Binder mutations against Pelagibacterium ClpS

The binder covers a surface of the ATP-dependent Clp protease adaptor ClpS from Pelagibacterium that comprises a largely nonpolar patch of strands and loops, one face of a helix and several acidic side chains. The starting design, an 88-residue minibinder, meets it with its first two helices. All structures and binding effects described here are computed predictions, not measurements.

Target sequence: MSDTSTEKSTKTITKPEKPRLHKVILVNDDFTPREFVVTVLKKVFALTEDEAYARMMTAHTHGVCTIAVYTREVAETKAEDAIEAGQRAGFPLMVTTEPEE

Starting binder sequence: SEEEFRRLQELRIILIEILEEFLRDPGLRKRGVRAFHRQVRHSASGEGAKRVEREFSRRIEELEELAEAGDDEEFERAVRRLIEELRQ

Co-folded model of the target and the binder:
């Protein structure tokens, strides 16, 4: 019946999409000492001691814990910094990233 | 050196135990294998170590693909094969 739609023609110009955030995930391992995990979480991820301890314990209890969320490049850098800290101390600190859904 | 040999044996034991945890906990496979791969790639140094790392890394990439596909039977076979190779 009434159909008075006016459609504004837009040429496709690709705008940058909002950066997808990425989780940095701590995966439990039985070889990295708990105190060392807490130290890395504090120094690399700027967590308080209480926050770092809670994340370490969550990973221990449930297998994994999200440490923090960043843009993709920052998450990658943080994960690599954590892994390097572990390797310098002789530990296989298990950290990965994934997109936040 | 004797210290290098001991450290390599400790590494083998750790790798085997990590791989065995993937068999015990299927919920850990995707994130755990991905984290394990990052460890392996980051640890390589020297040209000989890098060649061995690249081959091992390919095996781990296969595990990642199997885990992502939910192909549990093939994942378990591939992990057990890798564990057996590490024990030799």
């Amino acid at each position: 019946m009434s159909d008075t739609s006016t459609e504004k023609s837009t040429k496709t110009i690709t705008k940058p999409e909002k950066p997808r955030l990425h989780k940095v995930i701590l995966v439990n391992d039985d070889f990295t000492p708990r105190e060392f995990v807490v130290t890395v979480l504090k120094k690399v991820f700027a967590l308080t001691e209480d926050e770092a301890y809670a994340r370490m314990m969550t990973a221990h209890t449930h297998g994994v814990c999200t440490i923090a969320v960043y843009t993709r490049e920052v998450a990658e850098t943080k994960a690599e910094d954590a892994i390097e800290a572990g390797q310098r101390a002789g530990f296989p600190l298990m950290v990965t990233t994934e997109p936040e859904e | 050196s004797e210290e290098e040999f001991r450290r390599l044996q400790e590494l083998r034991i750790i790798l085997i135990e990590i791989l065995e945890e993937f068999l015990r906990d299927p919920g850990l496979r995707k994130r755990g294998v991905r984290a394990f791969h990052r460890q392996v790639r980051h640890s390589a140094s020297g040209e000989g170590a890098k060649r061995v790392e690249r081959e091992f890394s390919r095996r781990i990439e296969e595990l990642e693909e199997l885990a992502e596909a939910g192909d549990d039977e093939e994942f378990e076979r591939a992990v057990r094969r890798l564990i057996e190779e590490l024990r030799q």

Every mutation is in the binder. Each candidate is built from and compared with the reference, the best design up to that point.

1. The first candidate combines F to E at position 22 with R to Y at position 38. F22 rests on target M94, while R38 forms salt bridges with target E76 and E80 and hydrogen bonds with T96 and T97. The pair seems to hurt predicted binding severely. No reliable pose emerges, so neither burying a charge nor adding a bulky ring can be confirmed as the cause.

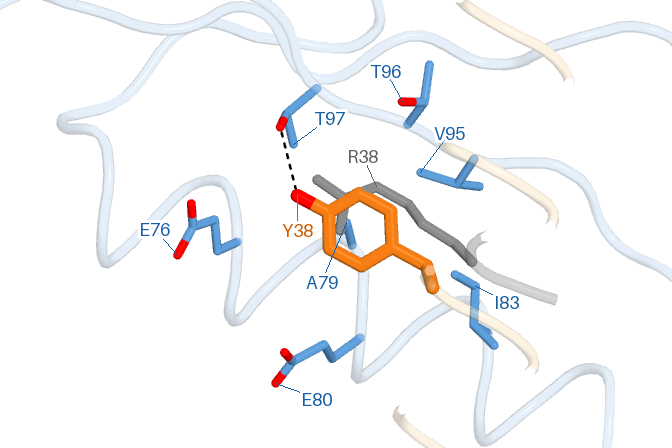
R to Y at position 38 near target E76, E80, I83 and T96, with the old side chain gray, the new one orange and target residues blue. Here and below, any dashes link polar atoms that lie close in one sampled model; some don't hold up in repeat predictions, and the text doesn't count them.

2. The mutations are E to Q at position 17, R to L at position 38 and H to V at position 42. E17 touches target F31, R38 pairs with target E76 and E80, and H42 hydrogen-bonds to E80 beside I83, E84 and Q87. In predicted binding the variant outperforms the reference, and it takes over that role. Q17 additionally reaches target P92, L38 lies on I83 and T96, and V42 fits against E80, I83 and E84. Binder I14 also gains target Q87, G90 and F91. Compact nonpolar packing around I83 may outweigh the lost polar bonds, though no mutation is isolated.

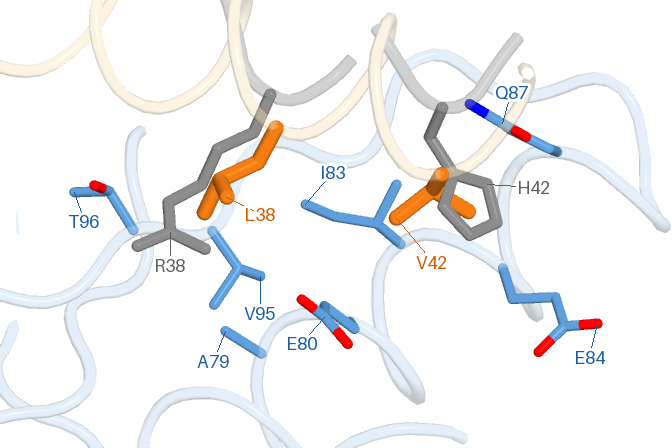
R to L at position 38 and H to V at position 42, with target E80, I83, E84 and T96.

3. This candidate carries I to W at position 14 and L to W at position 28. I14 lies against target Q87, G90, F91 and P92, and L28 against target G63. The pair appears strongly unfavorable to modelled binding. W28 moves onto target V27 and M94, while binder positions 14, 17 and 18 all lose target P92. The large rings probably displace the first helix.

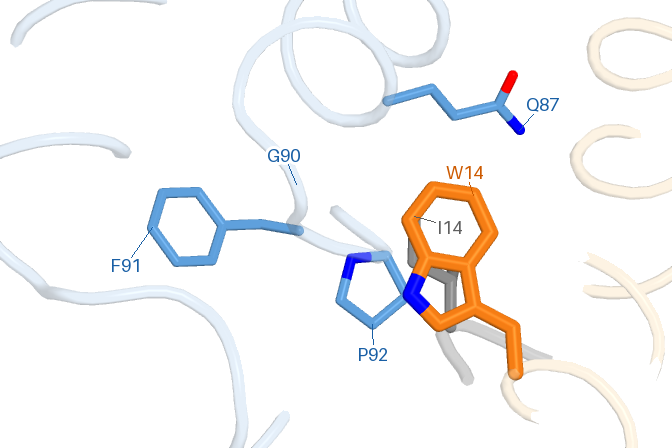
I to W at position 14, with target Q87, G90, F91 and P92.

4. Next come R to H at position 31 and R to L at position 34. R31 touches target I25 and forms a salt bridge with E98, close to the like-charged K23; R34 only grazes target T96. With both applied, predicted binding should persist about unchanged, and the reference stays. H31 hydrogen-bonds to target E98 and contacts I25 and V64, and L34 rests on T96. Histidine plausibly substitutes by keeping a polar link to E98.

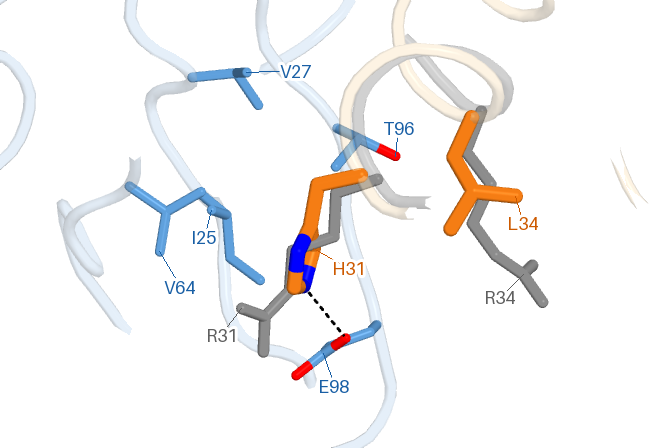
R to H at position 31 and R to L at position 34, with target I25, V64, T96 and E98.

5. The mutations are G to R at position 27 and E to A at position 53, neither of which holds a steady target contact. They seem to help predicted binding, and the candidate becomes the reference. R27 hydrogen-bonds to the backbone of target T61 and lies against H62, while binder L28 gains target V27 and N28. A53, in the third helix, stays off the interface. The arginine's reach is the likelier explanation, although replacing glycine may also steady the second helix.

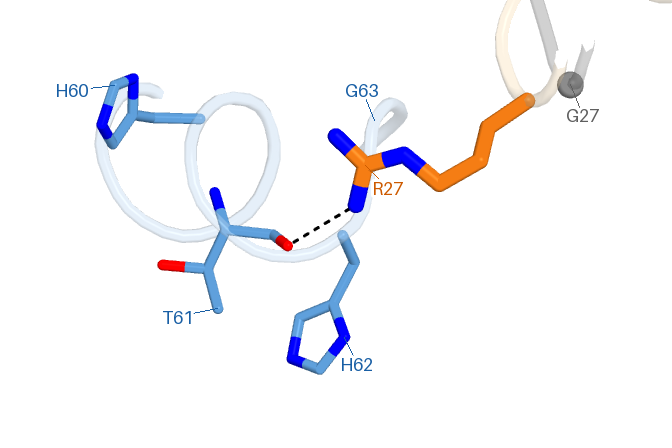
G to R at position 27, with target T61, H62 and G63.

6. This candidate has Q to E at position 17 and R to E at position 27. Q17 touches target F31 and P92, and R27 engages target T61 and H62. Its modelled binding falls far below that of the reference. E17 loses P92, and E27 finds no lasting partner. Glutamate cannot donate the hydrogen bond that arginine does, and added negative charge may suit this acidic surface poorly.

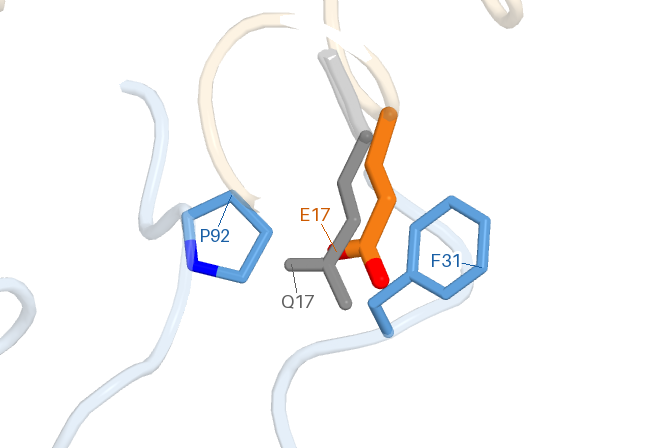
Q to E at position 17, with target F31 and P92.

7. Here Q to G at position 17 accompanies R to M at position 31, replacing the residues that contact target F31 and P92 and pair with target E98, respectively. The combination looks highly unfavorable to predicted binding. G17 scarcely reaches F31, and M31 spreads over target I25, V27, V64 and T96 without bonding to E98. The extra packing apparently cannot offset these losses, and glycine may also loosen the first helix.

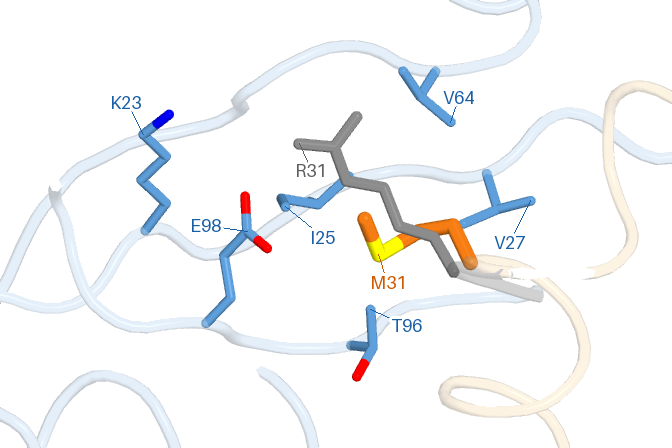
R to M at position 31, with target I25, V27, V64, T96 and E98.

8. The mutations are I to L at position 14, which sits on target Q87 and G90 through P92, and R to T at position 27, which reaches target T61 and H62. Binding is expected to weaken sharply. L14 keeps the same partners, whereas T27 has none, and binder F22 leaves target M94. Suspicion falls mainly on the short, branched threonine, which is also a poor helix former.

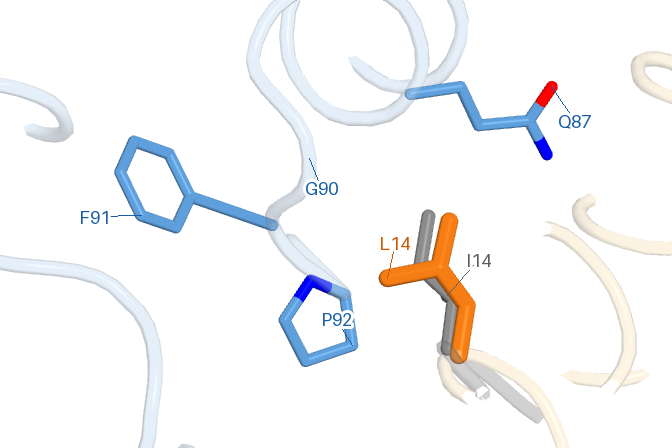
I to L at position 14, with target Q87, G90, F91 and P92.

9. This candidate pairs R to N at position 27 with Q to V at position 39. R27 bonds to target T61, and Q39 touches target I83 and hydrogen-bonds to Q87 and the L93 backbone. The pair seems to hurt computed binding badly. N27 makes no steady contact, and V39 keeps only the I83 contact and a backbone hydrogen bond with Q87. Losing polar side-chain anchors at both ends of the second helix is a plausible cause.

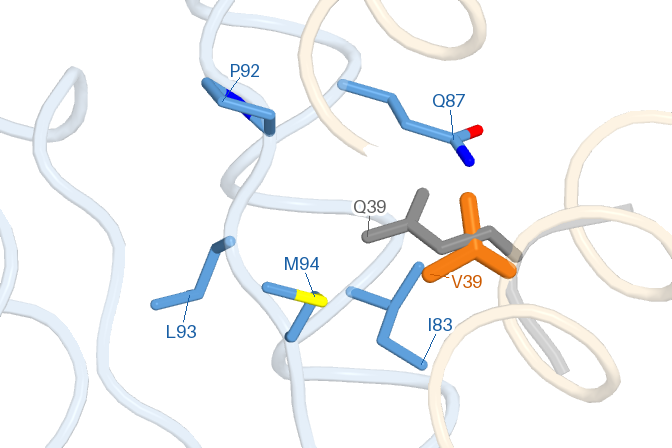
Q to V at position 39, with target I83, Q87 and L93.

10. The mutations are E to V at position 21 and R to S at position 27. E21 touches target F31 and M94 and bonds to the D30 backbone, but its charge lies near both D29 and D30. R27 again holds target T61 and H62. The variant parallels the reference in predicted binding and is not kept. V21 still contacts D29, F31 and M94, while S27 reaches nothing. Relief of charge repulsion may compensate for the missing arginine, which is evidently not indispensable.

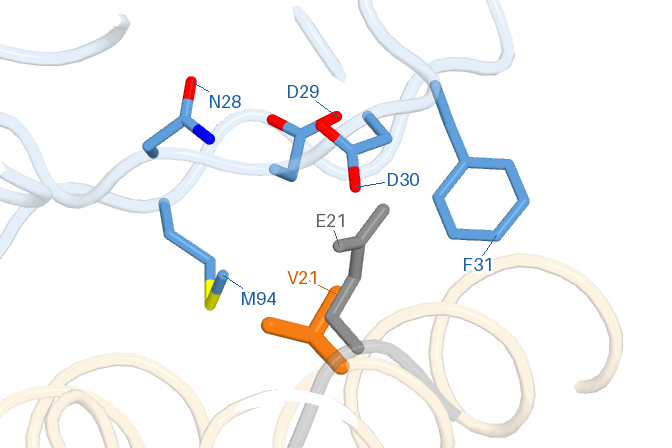
E to V at position 21, with target D29, D30, F31 and M94.

11. Next, E to S at position 21 joins R to H at position 31. E21 lies along target D29, D30, F31 and M94, and R31 pairs with target E98. This pair appears unfavorable to modelled binding. S21 only brushes M94, while H31 bonds to E98 as in candidate 4. The comparison with valine suggests that position 21 needs enough bulk to pack, and that removing its charge is insufficient.

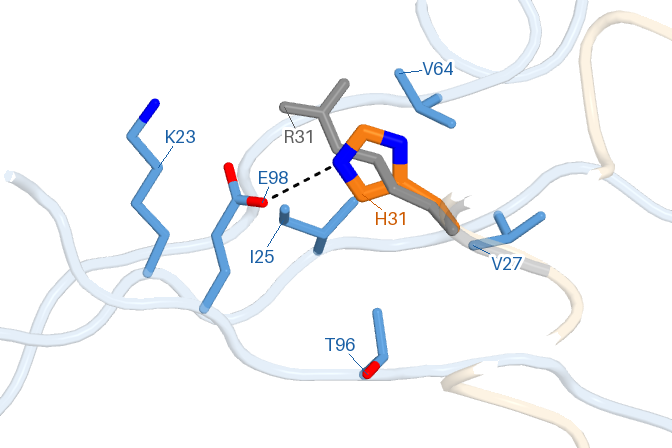
R to H at position 31, with target I25, V64, T96 and E98.

12. This candidate has L to I at position 11 and R to L at position 34. L11 makes only marginal contact with target Q87, and in the present reference R34 forms a salt bridge with target E98. Predicted binding should weaken greatly. No dependable pose is found, so contacts cannot explain the result. L34 is tolerated in candidate 4, which points to either I11 or the changed surroundings of position 34.

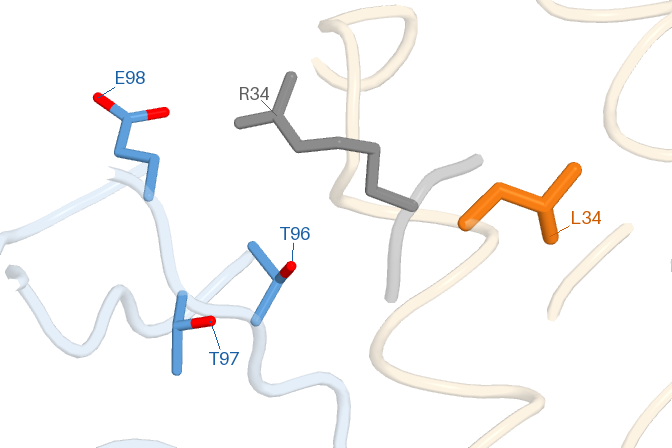
R to L at position 34, overlaid on the earlier design's pose, with target T96, T97 and E98.

13. The mutations are R to L at position 27, which contacts target T61 and H62, and V to H at position 42, which contacts target E80, I83 and E84. They seem to hurt predicted binding substantially. L27 has no stable partner, H42 loses E84, and binder I14 loses target F91. Histidine may fit the target helix less well than valine, but the loss of arginine confounds the comparison.

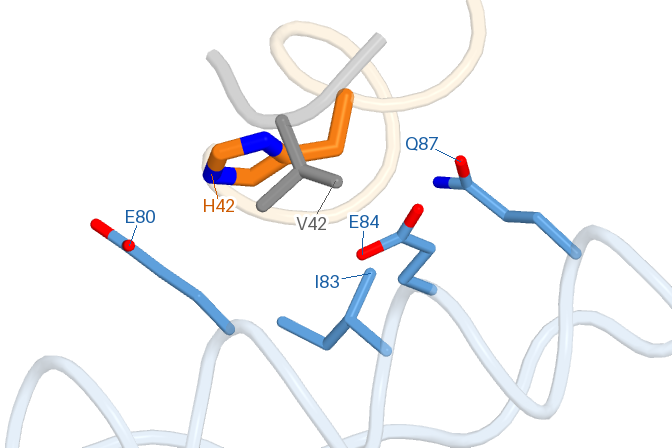
V to H at position 42, with target E80, I83 and E84.

14. Here I to M at position 14 comes with R to L at position 31. I14 spans target Q87, G90, F91 and P92, and R31 pairs with target E98. The variant's computed binding underperforms the reference by a wide margin. M14 retains only F91 and P92, and L31 contacts target I25, V64 and T96 but not E98. As in candidate 7, a purely nonpolar residue 31 may be inadequate, though the poorer fit at position 14 could matter equally.

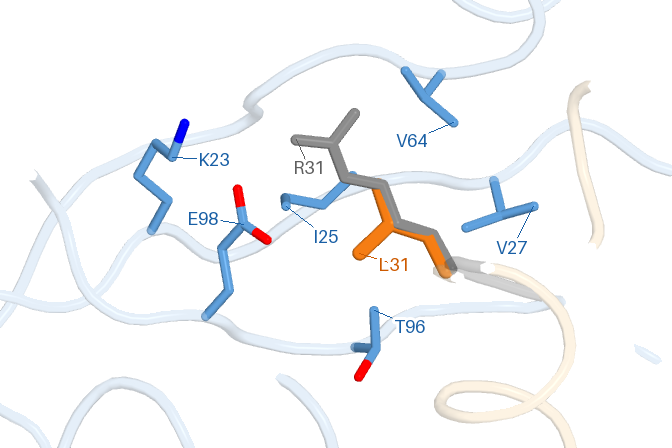
R to L at position 31, with target I25, V64, T96 and E98.

15. The mutations are Q to K at position 17, E to V at position 20 and E to R at position 21. Q17 contacts target F31 and P92, E20 skims F31, and E21 lies along target D29, D30, F31 and M94. The set appears very unfavorable to predicted binding. K17 loses P92, V20 is out of contact, and R21 trades its packing for a hydrogen bond to the target N28 backbone. No salt bridge to the aspartates forms, so positive charge seems not to repay the lost packing.

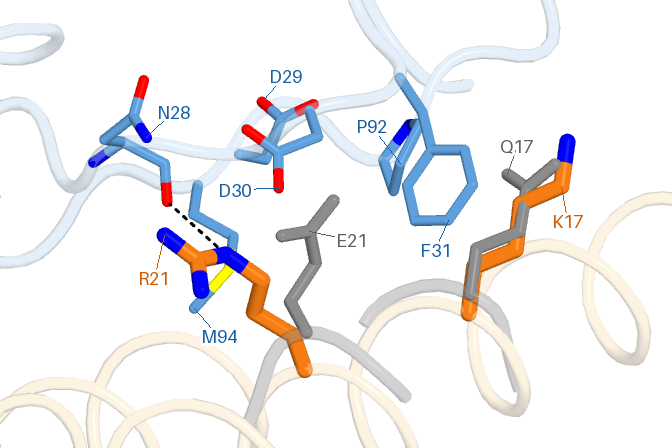
E to R at position 21 and Q to K at position 17, with target N28, D29, D30, F31 and P92.

16. This candidate carries R to K at position 27, Q to M at position 39 and V to F at position 42. The old residues engage target T61 and H62; I83, Q87 and L93; and E80, I83 and E84, respectively. Modelled binding should weaken markedly. K27 does not reproduce the arginine's contacts, M39 touches only target P92, and F42 loses E84. Binder I14 also leaves target Q87, G90 and F91, suggesting that lost hydrogen bonds and added bulk shift the binder.

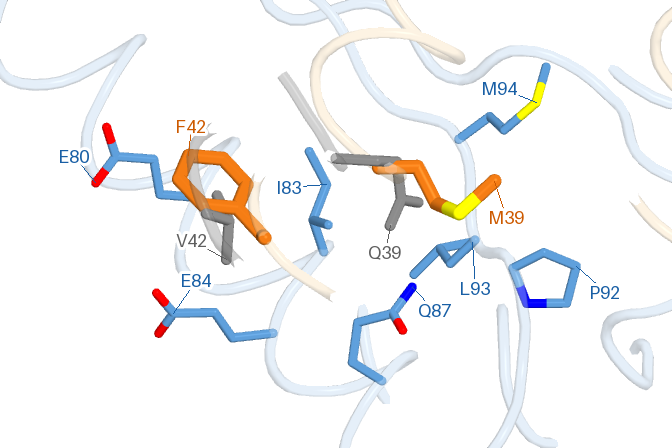
Q to M at position 39 and V to F at position 42, with target E80, I83, Q87, P92 and L93.

17. The mutations are L to I at position 28, which touches target V27, N28 and G63, and V to L at position 52, which has no steady target contact. They seem to help predicted binding, and this candidate becomes the reference. I28 keeps V27 and G63, binder R31 gains target T96, and L52 remains off the interface. These small shifts do not clearly explain the gain; better packing within the binder is one possibility.

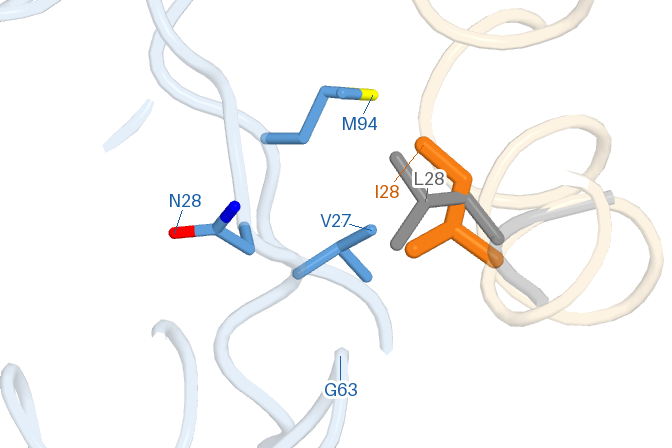
L to I at position 28, with target V27, N28 and G63.

18. This candidate combines I to R at position 13, I to L at position 14 and R to H at position 31. I13 has no regular partner, I14 covers target Q87 and G90 through P92, and R31 pairs with target E98. Its predicted binding roughly matches the reference, which is retained. R13 hydrogen-bonds to the target G90 backbone, L14 preserves the packing, and H31 bonds to E98. The existing interactions are largely conserved, and the added bond brings no evident net gain.

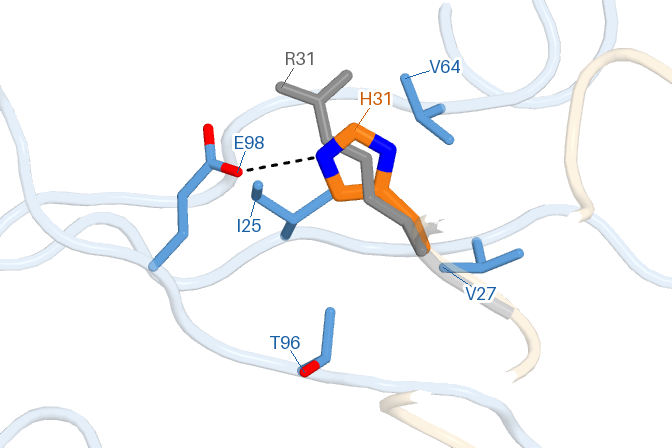
R to H at position 31, with target I25, V64, T96 and E98.

19. The mutations are I to L at position 14, on target Q87 and G90 through P92, and L to A at position 15, which lacks steady target contact. The pair appears inconsequential for modelled binding and is not carried forward. L14 keeps its partners and A15 stays clear of the target. Binder Q39 loses a hydrogen bond to target Q87, perhaps offset by new packing elsewhere. Leucine's tolerance here further implicates T27 in candidate 8.

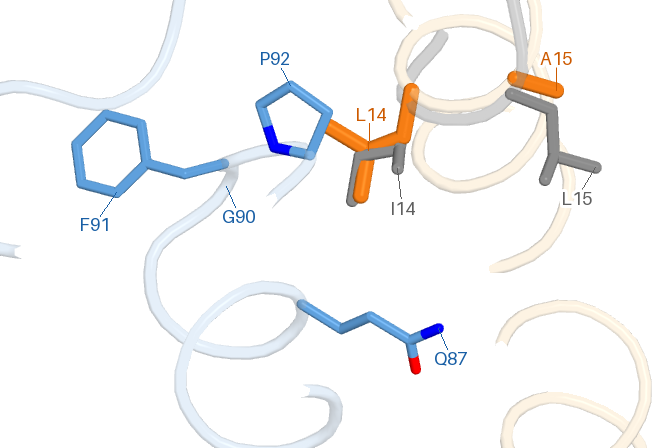
I to L at position 14 and L to A at position 15, with target Q87, G90, F91 and P92.

The best design overall is candidate 17, which has a confidently modelled interface and is predicted to bind far better than the start. It carries Q17, L38 and V42 from candidate 2, R27 and A53 from candidate 5, and its own I28 and L52.

Final binder sequence: SEEEFRRLQELRIILIQILEEFLRDPRIRKRGVRAFHLQVRVSASGEGAKRLAREFSRRIEELEELAEAGDDEEFERAVRRLIEELRQ

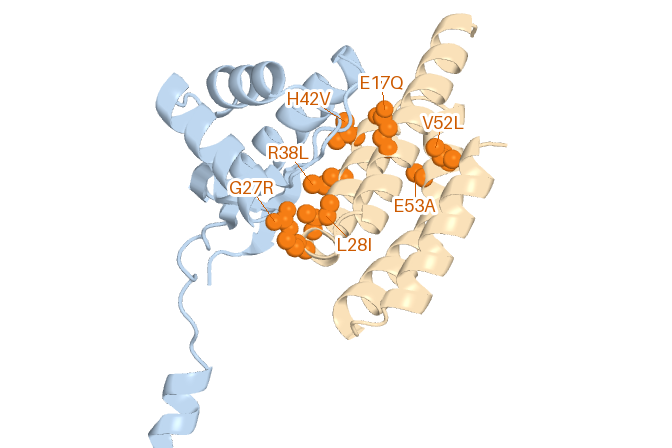
The whole final complex, with the target pale blue, the binder pale orange and side chains that differ from the start as orange spheres.

Although no mutation is tested alone, the predictions favor a consistent arrangement. On the binder's first helix, they favor isoleucine or leucine at position 14 against target Q87 and G90 through P92, and glutamine at 17 against F31 and P92. Position 21 does best with a side chain that packs on target F31 and M94, such as glutamate or valine.

On the second helix, they favor arginine at 27 reaching target T61 and H62, isoleucine at 28 against V27 and G63, and arginine or histidine at 31 bonding to E98. Compact nonpolar residues at 38 and 42 suit target I83, with glutamine at 39 bonding to Q87 and the L93 backbone.

The predictions disfavor candidates with large aromatic rings at binder positions 14, 28, 38 or 42, charge or glycine at 17, serine or arginine at 21, or purely nonpolar residues at 31 or 39. Replacing binder R27, even with lysine, accompanies a large predicted loss in every case except serine paired with V21.